User: The target is a bacterial toxin.

Target sequence: MKYEWDSEKNEWLKEERGISFEKILFHLARGDVWKLTDHPDQENYPGQRIYFVVVEDYIYLVPHVVEKDDIFLKTIIPSRKATQAYKKEQEG

Starting antibody Fv: VH: QVQLVQSGAEVKKPGSSVKVSCKASGGTLNLYSDHWVRQAPGQGLEWMGEISLFLGSIDYNQRFKGRVTITADESTSTAYMELSSLRSEDTAVYYCARENFLSPIEGPTIWGQGTLVTVSS VL: DIVMTQTPLSLSVTPGQPASISCRSSQSLLKIGGYIFLHWYLQKPGQSPQLLIYEASNRFSGVPDRFSGSGSGTDFTLKISRVEAEDVGVYYCMQVTHTLSTFGQGTKLEIK

The two are predicted to dock like this:
Amino acid sequence: MKYEWDSEKNEWLKEERGISFEKILFHLARGDVWKLTDHPDQENYPGQRIYFVVVEDYIYLVPHVVEKDDIFLKTIIPSRKATQAYKKEQEG
Amino acid sequence: QVQLVQSGAEVKKPGSSVKVSCKASGGTLNLYSDHWVRQAPGQGLEWMGEISLFLGSIDYNQRFKGRVTITADESTSTAYMELSSLRSEDTAVYYCARENFLSPIEGPTIWGQGTLVTVSS
Amino acid sequence: DIVMTQTPLSLSVTPGQPASISCRSSQSLLKIGGYIFLHWYLQKPGQSPQLLIYEASNRFSGVPDRFSGSGSGTDFTLKISRVEAEDVGVYYCMQVTHTLSTFGQGTKLEIK
Repeated sequence: MKYEWDSEKNEWLKEERGISFEKILFHLARGDVWKLTDHPDQENYPGQRIYFVVVEDYIYLVPHVVEKDDIFLKTIIPSRKATQAYKKEQEG
Repeated sequence: QVQLVQSGAEVKKPGSSVKVSCKASGGTLNLYSDHWVRQAPGQGLEWMGEISLFLGSIDYNQRFKGRVTITADESTSTAYMELSSLRSEDTAVYYCARENFLSPIEGPTIWGQGTLVTVSS
Repeated sequence: DIVMTQTPLSLSVTPGQPASISCRSSQSLLKIGGYIFLHWYLQKPGQSPQLLIYEASNRFSGVPDRFSGSGSGTDFTLKISRVEAEDVGVYYCMQVTHTLSTFGQGTKLEIK
């Protein structure tokens, strides 16, 4: 299983969101995934799924597609609501 | 382009309830969080609560002490805010504001037109 | 609750002159990973609020360059380099960092 991404998107993420696909990959390799769900809009994003990745106690949503055992990471979206839900669950 | 359309103005008596709707035009299912915010005449914005459709989570401003109920109907892409036990102080314009869970912006980016609720005896 | 305090509450500016609005939070808004979920909205007379600046310093689409935001921790500033007539309205800061979101009291900007 191999992780890939758009290098131009990765530079944009570093600059605009202070996060990179490399950092996401580091946490994926550690098993720092809270949830994996289907993308709720399958009409516009068919076959896309979302990792809920834990990075420094914060949840990042990572939409991705799978093709022949390769995983293409599309973007990285910080989520305060997912983080709140994650933290509540960790307290229980 | 997504637009938020709210239900029309209402006149209510003290002690009754009001339910304001907020529907996204375009009708596609997306990851959203809906904020509800009110503004009394001549006053500032007051946050009332938020529902995340994707997470199924709801957070309320405790100032309203259980008088507010926020719900959503995924099939119609419509959020609702119900305020019970109305008082004259609840006279305000009620806004819905939508945060796209999958956008790069973590906060409400689109606002409805507002719904005037007048509470008078 | 996090209290957001804006100063001044009212500001009267000669057209073409700069304006500066301060927003102070009762708690630090810094987050893990450097994200600051502090937003600025403008409510023009008779309109719904509209987003100007997101995440302390980023201009929203279509917002003129004369608007800029800065700050971190507890202190945040919105600046207008040259005030124009269409800038009239009430400016609000909003924090969405914690479970309960809050607004500042608003700053009314008027033209002298």

Expert: Every structure and binding outcome here is predicted, not measured.

User: With each chain numbered sequentially, heavy and light residues marked H: and L:, and target residues unprefixed, what does L:G33I do?

Expert: It ranks about level with the starting design, which remains the template. In CDR-L1, L:Gly33 only grazes Tyr60, whereas isoleucine rests against both Tyr58 and Tyr60. The added contact brings no clear advantage.

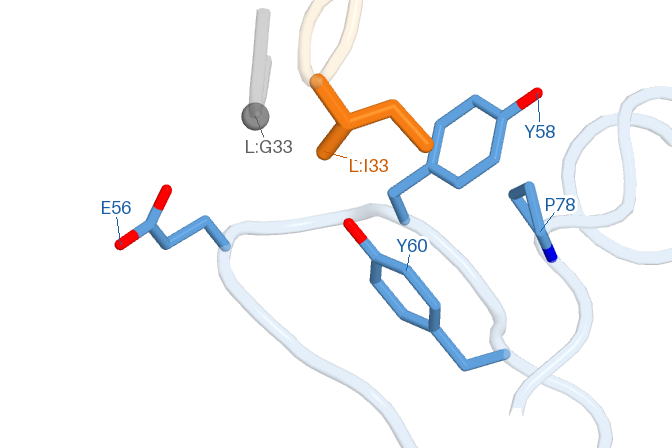
L:G33I, with the old residue gray, the new one orange, and target residues Glu56, Tyr58, Tyr60 and Pro78 blue. Each close-up shows one of several predicted models, with close polar atoms joined by dashes; the description keeps to bonds found in a majority of the models.

User: What about L:N58S?

Expert: The ranking is essentially unchanged. Neither asparagine nor serine at this CDR-L2 position keeps a lasting contact with the toxin.

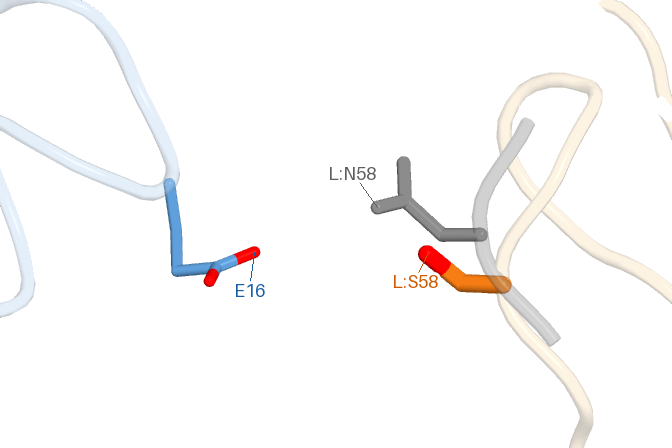
L:N58S, shown with target Glu16.

User: And H:E99D, H:F101L and L:Y35R together?

Expert: This mutant performs on a par with the template and is not kept. In CDR-H3, H:Asp99 retains the glutamate's salt bridge to Arg80 and adds one to Lys81, while H:Leu101 trades the phenylalanine's contacts with Leu61 and Ser79 for Lys81. L:Arg35 still meets Pro78 but gives up the tyrosine's hold on Arg17 and Tyr60. Gains and losses may cancel.

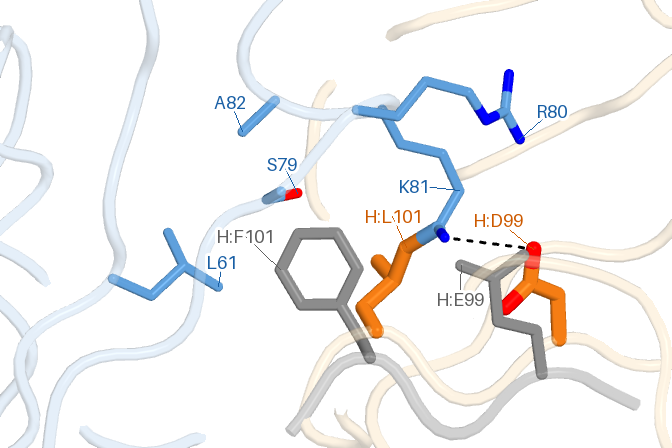
H:F101L and H:E99D with target Leu61, Ser79, Arg80 and Lys81.

User: How does H:P104Y fare?

Expert: It outperforms the template in silico and replaces it. The CDR-H3 proline only brushes Arg17. Tyrosine lies against Trp12, Arg17 and Ile77 and hydrogen-bonds to Thr75, so its large ring probably covers surface that proline cannot reach. Elsewhere, L:Glu55 gains a salt bridge to Arg17, and H:Phe54 loses contact with Thr37.

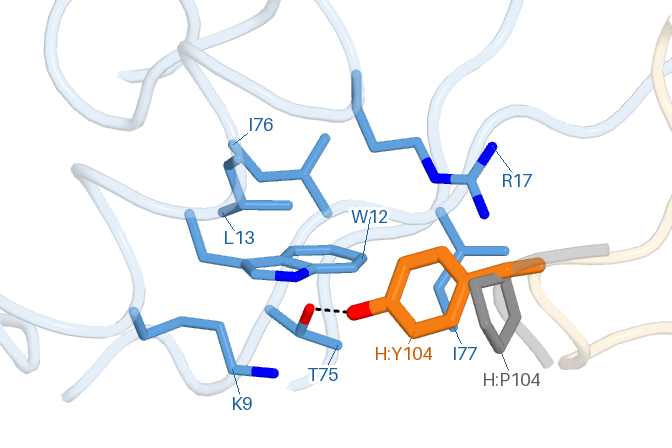
H:P104Y with target Trp12, Arg17, Thr75 and Ile77.

User: What happens with H:L31I, H:E50Q and L:T97Q?

Expert: The mutant ranks far worse. H:Ile31 touches Pro40 as leucine does, and L:Gln97 adds a backbone hydrogen bond to Gln84. However, neutral H:Gln50 in CDR-H2 loses the glutamate's salt bridges to Arg80 and Lys81, and other bridges to that pair rearrange. Removing an acid beside two basic residues is the likeliest cause, though it is not tested alone.

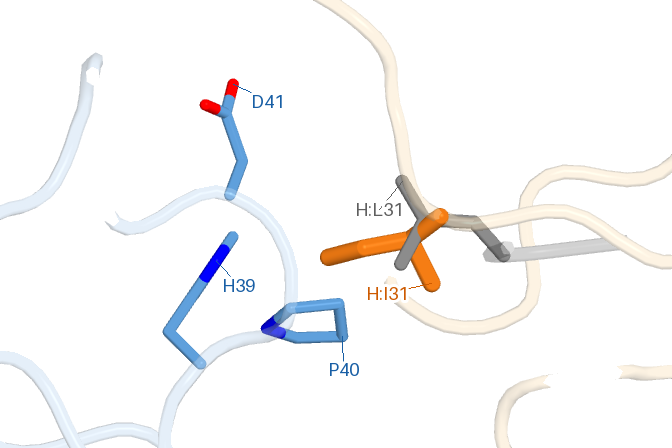
H:L31I with target His39, Pro40 and Asp41.

User: What does H:E106R do?

Expert: It underperforms by a wide margin in silico. H:Glu106 in CDR-H3 sits against Ser79 and Arg80 and hydrogen-bonds to the Arg80 backbone. With arginine, the antibody cannot be placed reliably, so the new contacts are unknown. A positive side chain plausibly both loses that bond and repels Arg80.

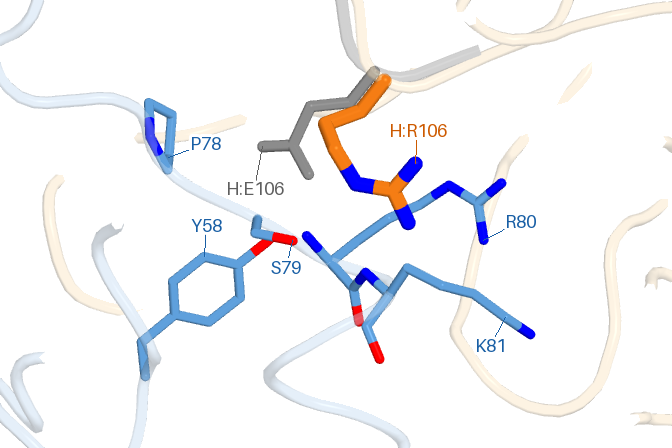
H:E106R overlaid on the template's pose, with target Ser79, Arg80 and Lys81.

User: How about H:S52K, H:L55D and L:G33R?

Expert: These rank far worse, with no dependable model of the complex. In the template, H:Ser52 skims Lys81, H:Leu55 leans on Lys81 and Ala82, and L:Gly33 lies near Arg17, Gly18 and Tyr60. The mutations may bring positive charges too near basic residues while removing a hydrophobic contact, but their effects cannot be separated.

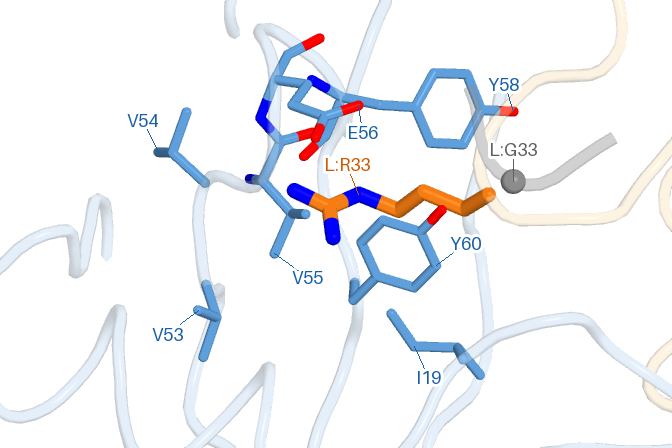
L:G33R overlaid on the template's pose, with target Ile19, Glu56, Tyr58 and Tyr60.

User: And H:F54M, L:I32Q and L:G33I?

Expert: This combination ranks better and becomes the template. H:Met54 preserves the phenylalanine's contacts with Pro40 and Phe52. L:Gln32 hydrogen-bonds to the Glu56 backbone, while L:Ile33 takes over the Tyr58 contact from L:Ile32. The loop thus gains a polar bond and still covers the ring. L:G33I alone makes little difference in the starting design, so the benefit may need its partners.

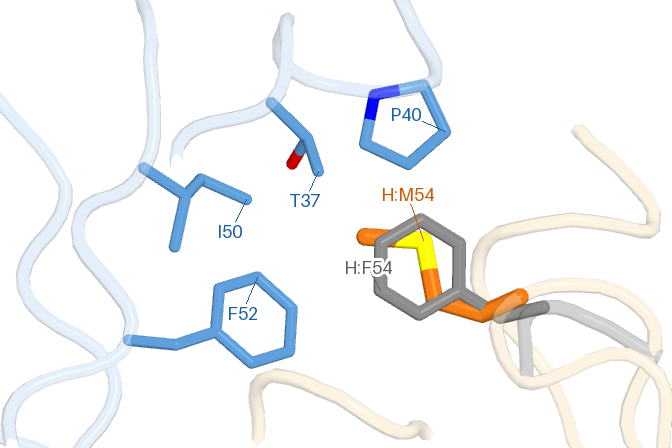
H:F54M with target Thr37, Pro40, Ile50 and Phe52.

User: What comes of H:M54V with L:Y35E?

Expert: The pair underperforms in silico. The shorter H:Val54 loses Pro40 and Phe52 and only just reaches Lys35 and Thr37. L:Glu35 scarcely meets Pro78, where tyrosine lies against both it and Arg17. Salt bridges from H:Glu50 to Arg80 and from H:Asp59 to Lys81 also disappear. Either mutation could be responsible.

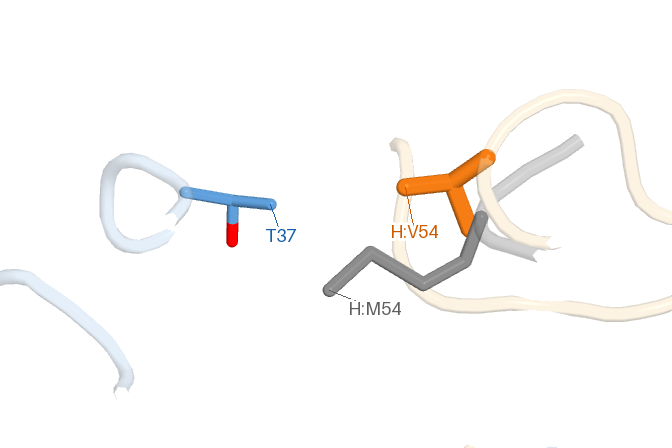
H:M54V with target Thr37, the template overlaid on the mutant's pose.

User: What about H:Y104M?

Expert: It ranks worse. Methionine touches Arg17 and Pro78 but lacks the tyrosine's contacts with Trp12, Thr75 and Ile77. A flexible hydrophobic chain seems a poor substitute for a flat ring here.

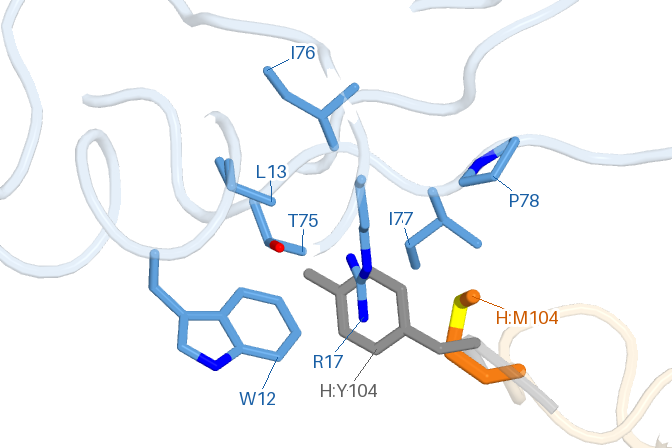
H:Y104M with target Trp12, Arg17, Ile77 and Pro78.

User: How do H:S103K and L:E55D do?

Expert: Together they underperform the template in silico. H:Lys103, like serine, hardly reaches Ile77. L:Asp55 loses the glutamate's salt bridge to Arg17, probably because it is one carbon shorter, and H:Tyr104 parts from Trp12 and Thr75. These losses may explain the drop, but neither mutation is isolated.

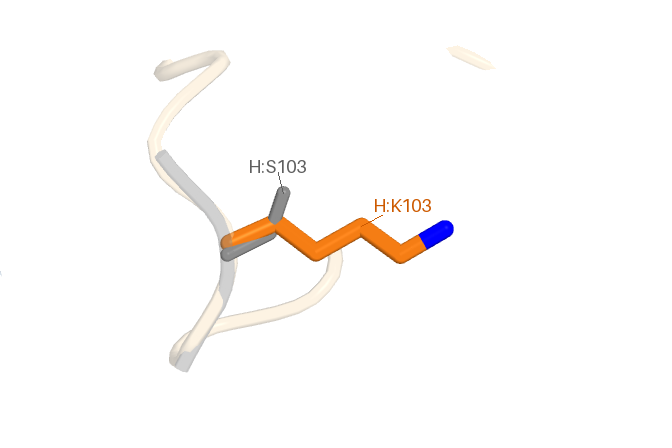
H:S103K, with no target residue near enough to draw.

User: And H:M54F with H:Y104P?

Expert: Restoring these two starting residues ranks worse. H:Phe54 holds Phe52 but not Pro40, and H:Pro104 retains only Arg17 among the tyrosine's partners. Given the earlier result for H:P104Y alone, losing the tyrosine probably matters.

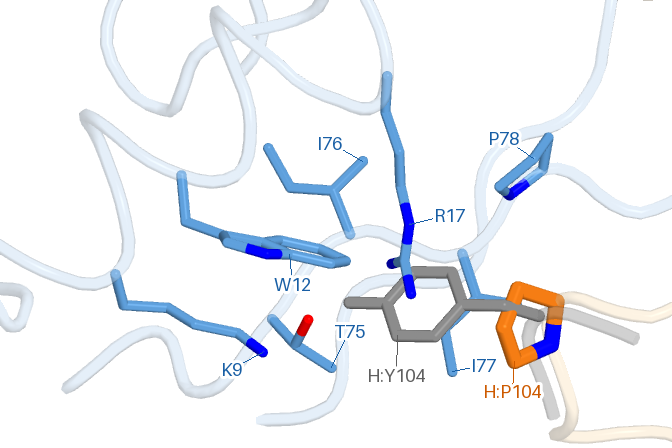
H:Y104P with target Trp12, Arg17, Thr75 and Ile77.

User: What does H:Y104F do?

Expert: It roughly ties with the template, so tyrosine stays. Phenylalanine cannot hydrogen-bond to Thr75, yet it keeps Trp12, Arg17 and Ile77 and adds Ile76 and Pro78. This suggests the ring matters more than the hydroxyl.

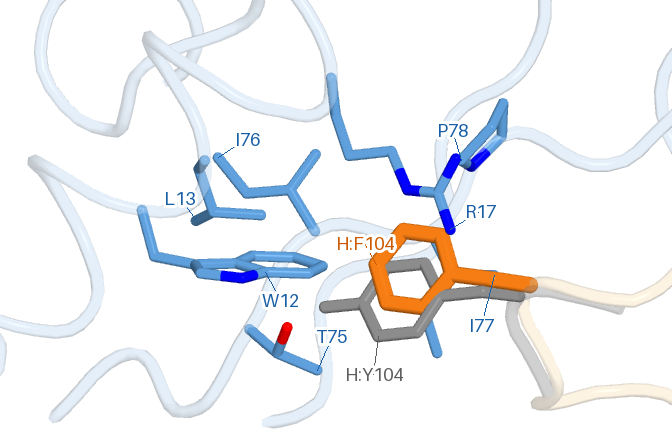
H:Y104F with target Trp12, Arg17 and Thr75 through Pro78.

User: And H:Y104R?

Expert: Arginine underperforms in silico. It still touches Arg17, but that brings like charges together, and the tyrosine's other contacts vanish. L:Phe37 and L:Val96 also lose their hold on Arg80.

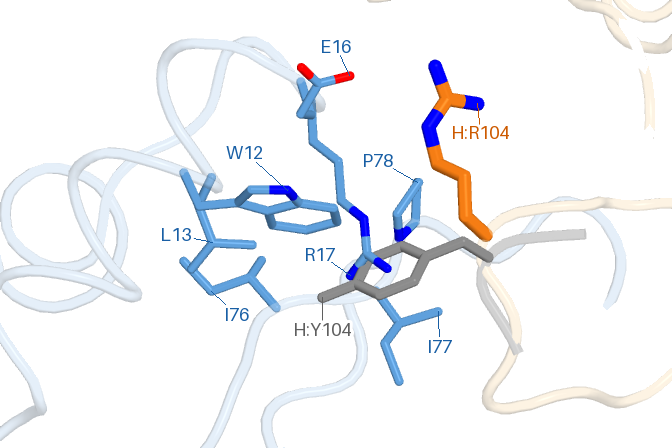
H:Y104R with target Trp12, Glu16, Arg17 and Ile77.

User: How about H:Y104E?

Expert: Glutamate ranks worse too. It forms a salt bridge with Arg17 but gives up Trp12, Thr75 and Ile77. Complementary charge apparently cannot replace the broad contact of an aromatic ring.

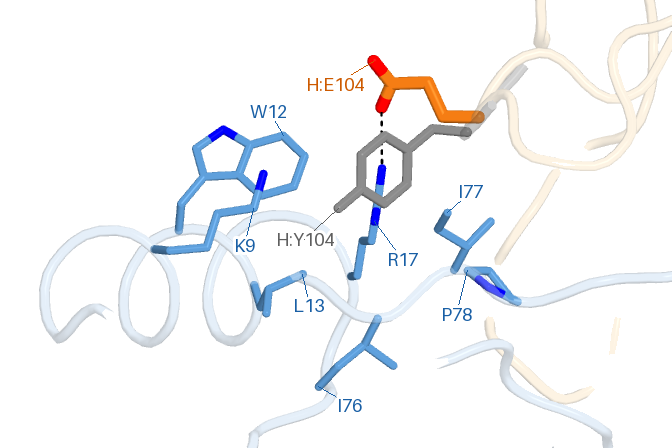
H:Y104E with target Lys9, Trp12, Arg17 and Ile77.

User: What happens with L:Y35R by itself?

Expert: It outperforms the template in silico and is carried forward. The local contacts do not explain why: tyrosine rests on Arg17 and Pro78, while arginine merely grazes Pro78. Elsewhere, H:Leu55 gains Ala85 and L:Thr97 gains a backbone hydrogen bond to Gln84, but H:Glu50 loses its bridge to Arg80 and H:Tyr104 loses Trp12 and Thr75. The earlier triple mutant containing L:Y35R shows no such benefit, so the surrounding sequence may matter.

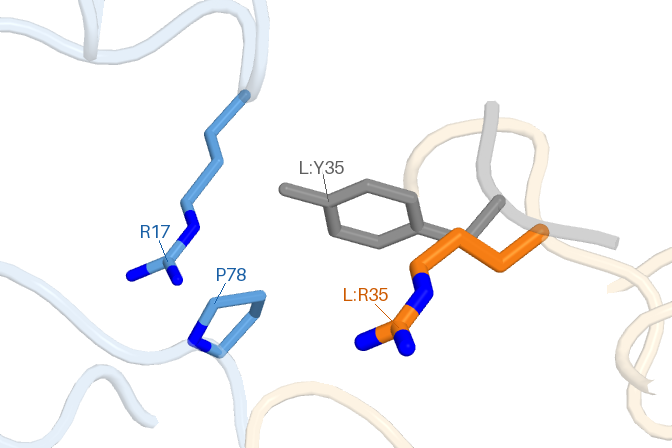
L:Y35R with target Arg17 and Pro78.

User: And L:K31D with L:T97F?

Expert: This mutant ranks better and becomes the template. L:Lys31 has no stable partner, whereas aspartate hydrogen-bonds to Tyr58 and lies against Arg80. In CDR-L3, L:Phe97 keeps the backbone bond to Gln84, adds one to Arg80 and presses against that residue. H:Glu106 and L:Arg35 gain bonds to the backbones of Lys81 and Pro78, respectively, although H:Glu99 and H:Glu106 lose salt bridges to Arg80. An acid and an aromatic ring both plausibly suit the surroundings of an arginine, but neither can take sole credit.

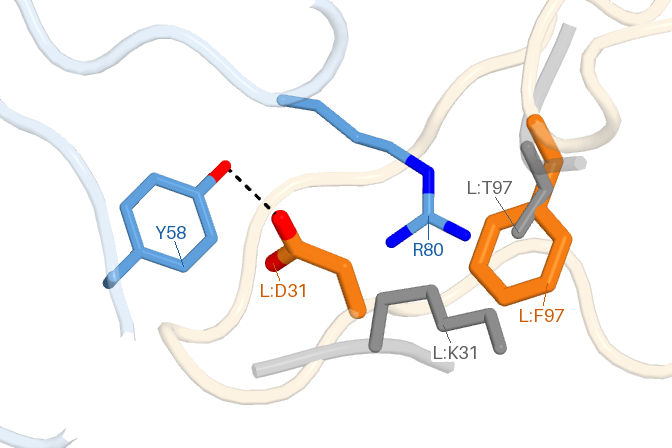
L:T97F and L:K31D with target Tyr58 and Arg80.

User: Which design is best overall?

Expert: The current template, which ranks far better than the start. It carries H:F54M, H:P104Y, L:K31D, L:I32Q, L:G33I, L:Y35R and L:T97F, and its interface is predicted with confidence.

Final sequence: VH: QVQLVQSGAEVKKPGSSVKVSCKASGGTLNLYSDHWVRQAPGQGLEWMGEISLMLGSIDYNQRFKGRVTITADESTSTAYMELSSLRSEDTAVYYCARENFLSYIEGPTIWGQGTLVTVSS VL: DIVMTQTPLSLSVTPGQPASISCRSSQSLLDQIGRIFLHWYLQKPGQSPQLLIYEASNRFSGVPDRFSGSGSGTDFTLKISRVEAEDVGVYYCMQVFHTLSTFGQGTKLEIK

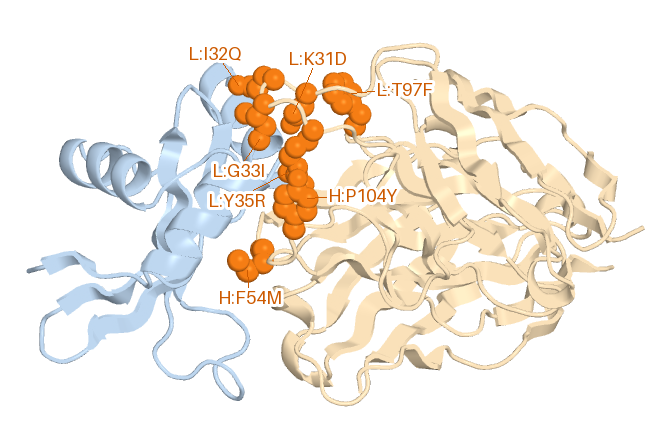
The final complex, with the target pale blue, the antibody pale orange and the side chains that differ from the start as orange spheres.

User: What does this target want from a binder?

Expert: The predictions favor acids around Arg80 and Lys81. H:Glu50 and H:Glu99 pair with Lys81, H:Glu106 bonds to the backbone of both, and L:Asp31 joins L:Phe37 and L:Phe97 against Arg80.

They also favor an aromatic ring, tyrosine or phenylalanine, at H:104 beside Arg17 and Pro78. Hydrophobic side chains cover further surface: H:Met54 on Pro40, H:Leu55 on Trp34, Ala82 and Ala85, and H:Phe101 and H:Leu102 on the strand residues Ile50, Phe52 and Leu61. In CDR-L1, the preferred design has L:Gln32 bonding to the Glu56 backbone and Lys87, L:Ile33 on Tyr58, and L:Arg35 at Pro78.

The predictions argue against arginine at H:106 and against the nonaromatic residues tried at H:104. Less certainly, because these mutations come in groups, they disfavor neutralizing H:Glu50, shortening H:Met54 or L:Glu55, placing an acid at L:35, and adding charge at H:52, H:55 or L:33.